Mutations in a minibinder directed at a DUF1653 protein

The target was a DUF1653 domain-containing protein from an unclassified Caudoviricetes virus, possibly a single domain of it.

Target sequence: MTCDYRDYTNYPHRVGDVYRLGESEDAWYYILAMVEGDPVNDDWLKYALISLNGGNRWVEPITLDRDSERPCDALSEEEFSALVGHEEREAFVKVPGKLYFSPLH

Starting 65-residue minibinder: PYFAALDSPDDSITVYLRDVDGNLRRLEAVLDPDNPDFIVFRDPDTGELFRVGVVVDGEIIYLNQ

Modelled complex:
Amino acid sequence: MTCDYRDYTNYPHRVGDVYRLGESEDAWYYILAMVEGDPVNDDWLKYALISLNGGNRWVEPITLDRDSERPCDALSEEEFSALVGHEEREAFVKVPGKLYFSPLH
Amino acid sequence: PYFAALDSPDDSITVYLRDVDGNLRRLEAVLDPDNPDFIVFRDPDTGELFRVGVVVDGEIIYLNQ
Repeated sequence: MTCDYRDYTNYPHRVGDVYRLGESEDAWYYILAMVEGDPVNDDWLKYALISLNGGNRWVEPITLDRDSERPCDALSEEEFSALVGHEEREAFVKVPGKLYFSPLH
Repeated sequence: PYFAALDSPDDSITVYLRDVDGNLRRLEAVLDPDNPDFIVFRDPDTGELFRVGVVVDGEIIYLNQ
């Protein structure tokens, strides 16, 4: 799989970034992911927020056209706002940590 | 704009996440077989399941607990 363009200056929302909704022990955590499709061959890219602790619950994906002059694994501020909803954007706070994968067994 | 993405234990959705080395990695989102209200990620080549945590301020917070 290839995402050839690597300039992220205007694309601060990277695939793998984690967002918190809410405060303290009641917070919901979401990860930004590319979903479905074939990022190498398809002329569209689909992005979703996947709940990490809210069970089987996602923010509805958005679909964008492939553009060779932007990174395929990140969203601009406006695109991220469209994903979560412009009125809800302020509630999603990026967590400044790194994603860690741990084997289940 | 929230929705339930997976309907049964046999469903999976291909996802692309960034691994620890910074590369996009193809995984499958599936229901946790031991805790089916939650999503875990499966490596499609090995079948291995992963839980996800976040490292913040030197502390690991496991989000699927």

The site included two target strands, around M34 and from K98 to S102, that paired with the binder's first and fourth strands, and a loop running from L52 to P61. All structures and binding effects described here were computed, not measured. Each step mutated the reference, the best design so far, initially the starting binder.

Judged against the reference, R to L at position 18, L to G at 24 and L to K at 27 conferred diminished predicted binding. Binder R18 had formed a salt bridge with target D73, which leucine could not replace, although it escaped the like charge of target R14. G24 gave up marginal contacts, and K27 still met target F101. The lost salt bridge was one plausible cause.

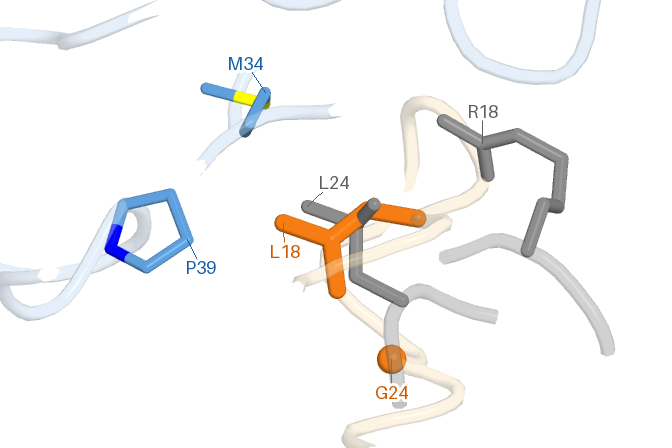
R to L at 18 and L to G at 24 near target M34 and P39, with the old binder laid onto the new pose, old side chains gray, new ones orange and target residues blue. Only one of the repeated predictions is pictured each time, with dashes for its possible hydrogen bonds; only those that persist from model to model count as bonds in the text.

In the next step, D to Y at position 37 and F to M at 50 did not appreciably alter predicted binding. Binder Y37 gained a backbone hydrogen bond with target N56, while M50 retained only S102 of the target stretch F101 to P103 that phenylalanine had covered. The reference was kept.

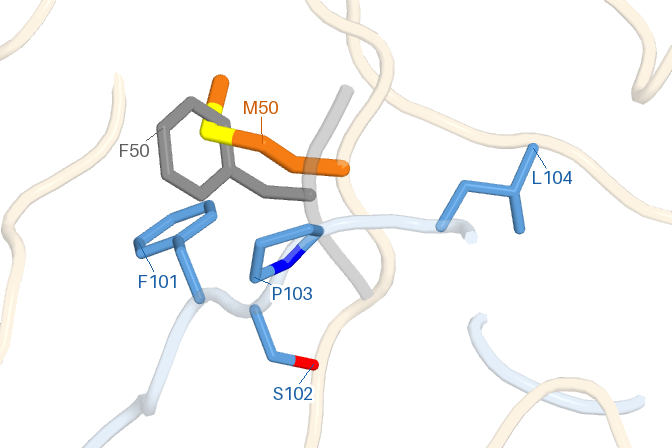
F to M at 50 with target F101 to L104.

With L to F at position 17 and D to E at 34, the computed verdict was steady. The larger ring in the first strand kept target I31, A33 and F101 and reached V15 and G16, suggesting room in this hydrophobic patch. Binder E34 lost the aspartate's hydrogen bond to target H105.

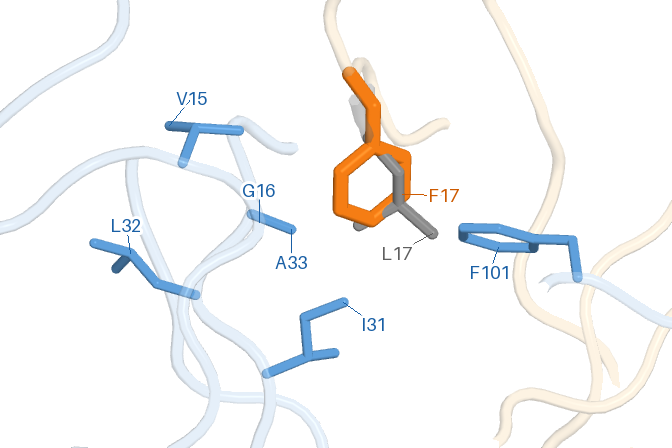
L to F at 17 among target V15, G16, I31, A33 and F101.

The form carrying L to R at position 17 and F to Y at 50 was predicted to perform far worse than the reference. It could not be placed reliably on the target, so its contacts were unknown. Burying a charge among target I31, A33 and F101 was the likelier problem, though the tyrosine could not be excluded.

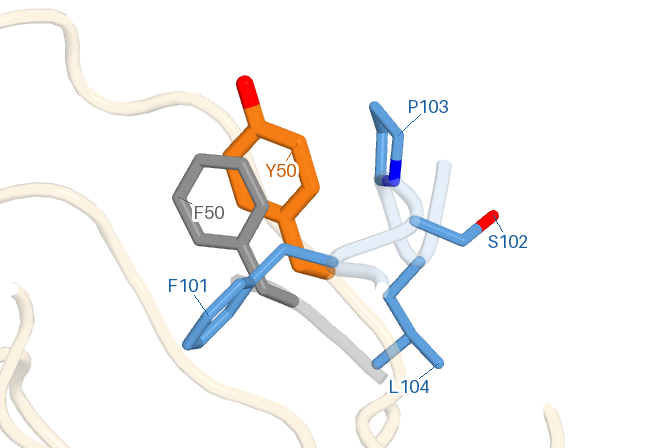
F to Y at 50 beside target F101 to L104, with the variant laid onto the earlier pose.

After P to K at position 1 and I to P at 39, the modelled complex stayed about as strong as before. Binder K1 preserved the backbone hydrogen bond with target E60 and added contact with V84. P39 settled against target S51 and L52, where isoleucine had been loose, without net benefit.

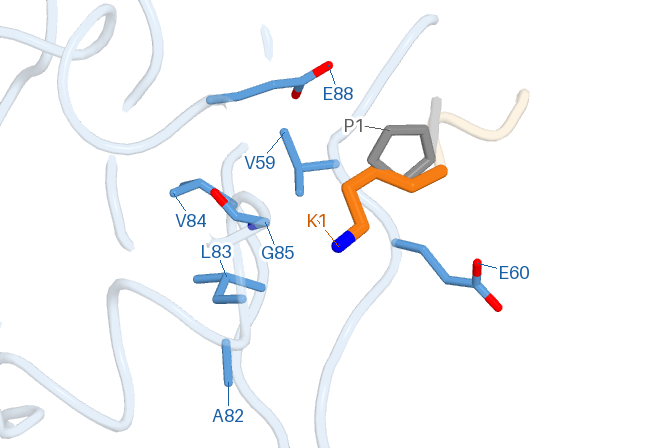
P to K at 1 near target E60 and V84.

The pair A to V at position 4 and V to D at 55 seemed binding-neutral in the prediction. Binder V4 fitted closer to target N56. D55 exchanged contact with target Y100 for K98, a compatible charge, and kept the backbone hydrogen bond to K98, which perhaps mattered more than the side chain.

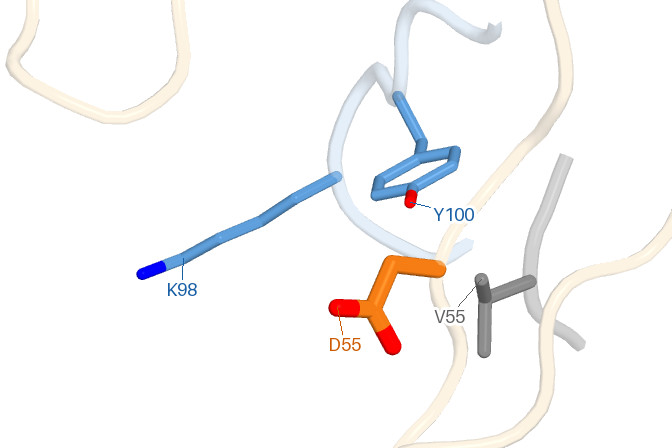
V to D at 55 with target K98 and Y100.

Compared with the reference, A to F at position 5 and V to A at 54 conferred essentially no change in predicted binding. Binder F5 spread from target W58 to I50, N56 and R57, while A54 kept target V18 but lost G97. Neighbouring contacts of the binder's N-terminus also disappeared, possibly offsetting the gain.

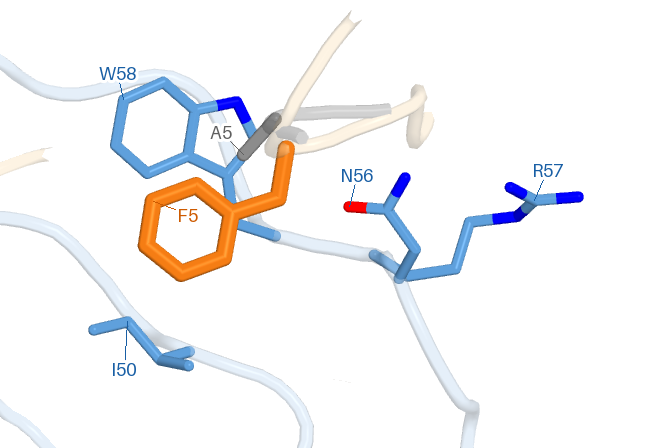
A to F at 5 against target I50 and N56 to W58.

In this binder, L to K at position 17 and V to P at 55 sharply reduced predicted binding, leaving no dependable model of the complex. Lysine again brought charge to the hydrophobic patch. Proline lacks the amide hydrogen used in strand pairing and may have broken the link to target K98. Either could have sufficed.

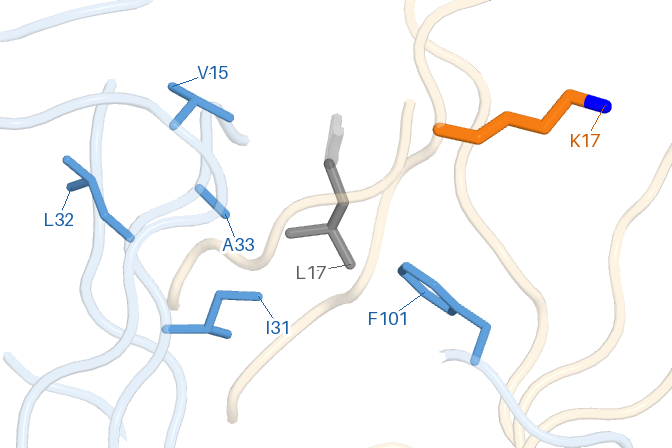
L to K at 17 near target I31, A33 and F101, with the variant laid onto the earlier pose.

For V to Y at position 54, I to V at 60 and Y to R at 62, predicted binding held steady. Binder Y54 extended along target V95 to L99, hydrogen bonding to the backbone, and V60 still touched target Y100. However, R62 left target S102, and binder F3 lost target W58, V59 and P61.

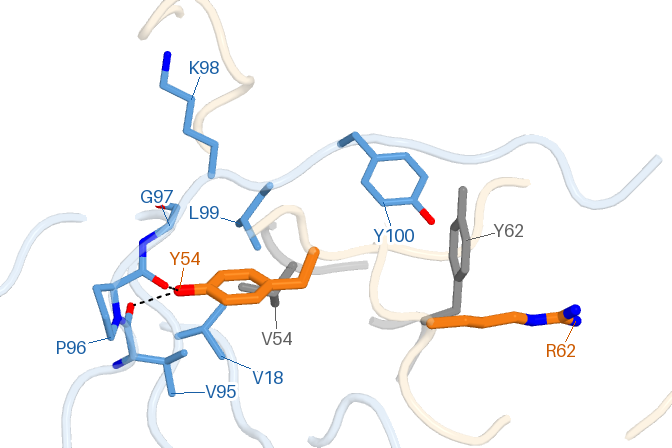
V to Y at 54 and Y to R at 62 with target V18 and V95 to Y100.

The form with L to R at position 31 and F to Y at 41 performed on a par with the reference in the calculation. Binder R31 only grazed target N56, and Y41 loosened from target I50 and L52. The thinner contacts did not explain the unchanged result.

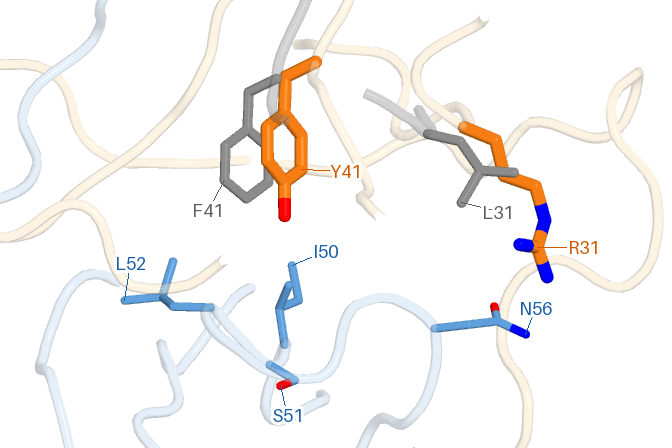
F to Y at 41 and L to R at 31 near target I50 to L52 and N56.

Owing to Y to L at position 16, V to A at 20 and N to V at 64, the complex was predicted to strengthen. Binder L16 kept its pairing and packing with target M34, though it lost G37 and P39. The smaller A20, in a loop, met target K98 and formed a backbone hydrogen bond with L99, which valine had only brushed. V64 brought a nonpolar side chain against target L52 and N53, where asparagine had made little contact. None could be credited alone, and all three entered the new reference.

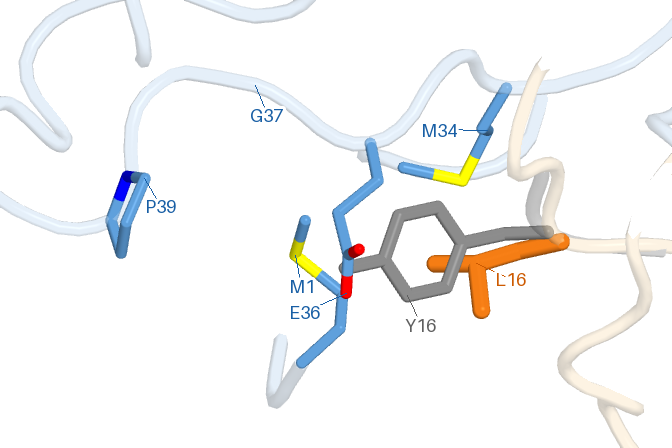
Y to L at 16 with target M34, G37 and P39.

The combination of A to K at position 5, D to N at 7 and G to Y at 53 seemed to hurt predicted binding. Binder K5 moved from target W58 to N56 and the like-charged R57, while position 7 remained clear of the target. Y53 kept its backbone bond with target Y100 and added contacts with Y100 and S102. Binder I39 lost its backbone bond with target L52, hinting that the added bulk shifted the fit.

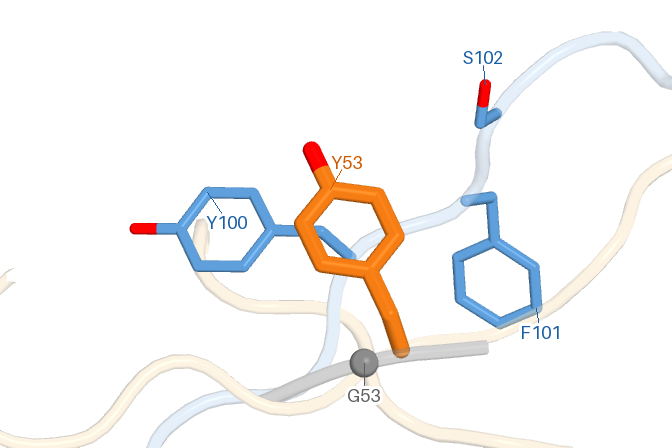
G to Y at 53 over target Y100 to S102.

Judged against the reference, Y to S at position 2 and I to V at 39 conferred improved predicted binding. Binder S2 abandoned the tyrosine's contacts with target N56 and V59. V39, in the third strand, kept the backbone hydrogen bond with target L52 and now also rested against that residue. The shorter branched side chain may have seated better, but its effect was not isolated. Both mutations were carried forward.

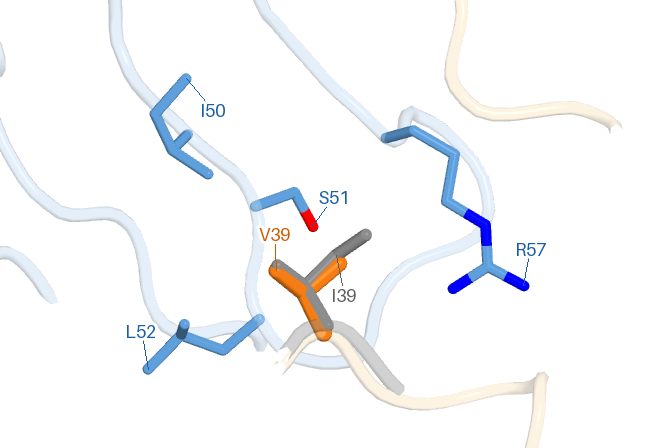
I to V at 39 with target I50 to L52 and R57.

Introducing A to K at position 5 and F to D at 38 reduced predicted binding. Neither residue at position 5 held a stable target contact. Binder F38 had lain against target N53, which the short, charged aspartate scarcely reached, so loss of the ring may have contributed.

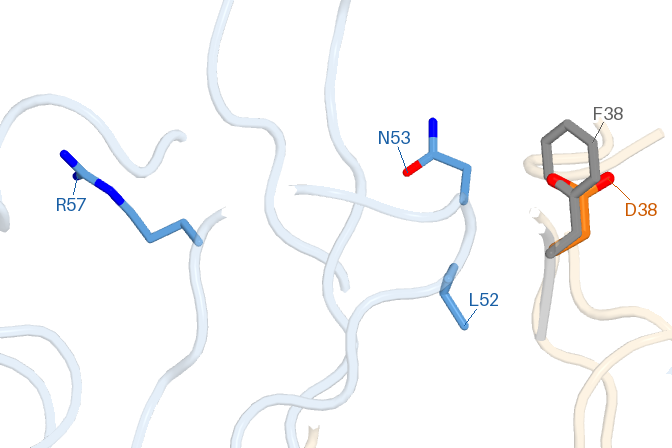
F to D at 38 near target L52, N53 and R57.

With A to K at position 5, L to V at 17 and G to Y at 53, the computed verdict worsened. Binder K5 only skimmed the target, and the shorter V17 kept target A33 and F101 but lost L99. Y53 again covered target Y100 and S102, while nearby binder V55 lost its backbone bond with K98. Both designs with Y53 thus lost a backbone bond, although both also carried K5.

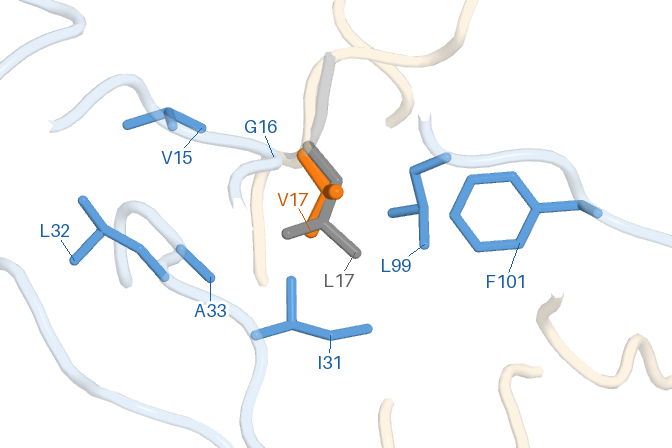
L to V at 17 with target A33, L99 and F101.

The form bearing L to K at position 27 and I to E at 60 was predicted to perform far worse than the reference. Binder K27 no longer reached target F101, and E60 set a carboxylate against target Y100, where valine had been tolerated. Replacing hydrophobic cover on these rings with charges was probably costly, consistent with the earlier decline involving K27.

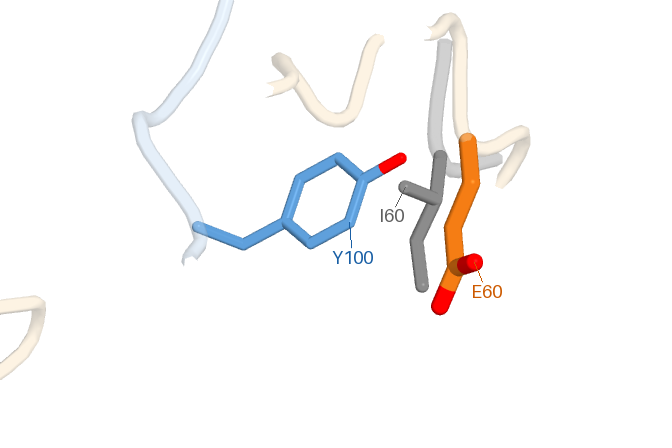
I to E at 60 beside target Y100.

The best design therefore carried Y to S at 2, Y to L at 16, V to A at 20, I to V at 39 and N to V at 64. It was predicted to bind far better than the starting binder, with a confidently modelled interface.

Final sequence: PSFAALDSPDDSITVLLRDADGNLRRLEAVLDPDNPDFVVFRDPDTGELFRVGVVVDGEIIYLVQ

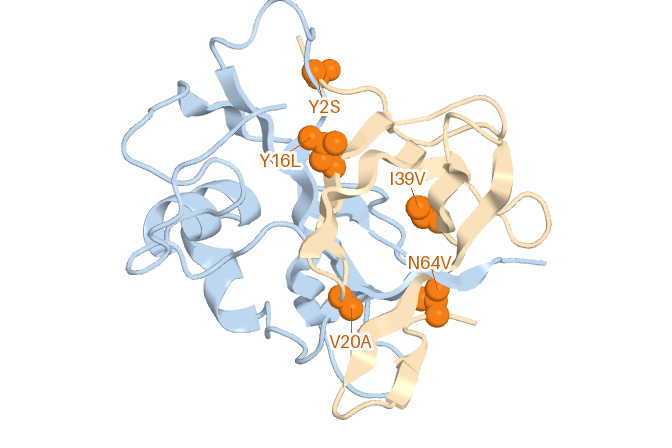
The final complex, with the target pale blue, the binder pale orange and side chains differing from the start as orange spheres.

Overall, the predictions favored backbone pairing supported by hydrophobic side chains. Binder positions 14 and 16 paired with target E36 and M34, position 39 with L52, position 20 with L99, and positions 49, 51, 53 and 55 with the stretch from L104 back to K98. Position 17 suited leucine or phenylalanine near target A33 and F101, and positions 27 and 60 suited aliphatic residues against target F101 and Y100. The best design also had small residues at 20 and 53, valines at 39 and 64 against target L52, F38 against N53, and R18 bridging to D73.

The predictions disfavored designs with charge at 17, 27, 38 or 60, valine at 17, lysine at 5, tyrosine at 53 or proline at 55, although each was tested only alongside other mutations. Larger rings at 5 and 54 widened the contact without an evident gain in predicted binding.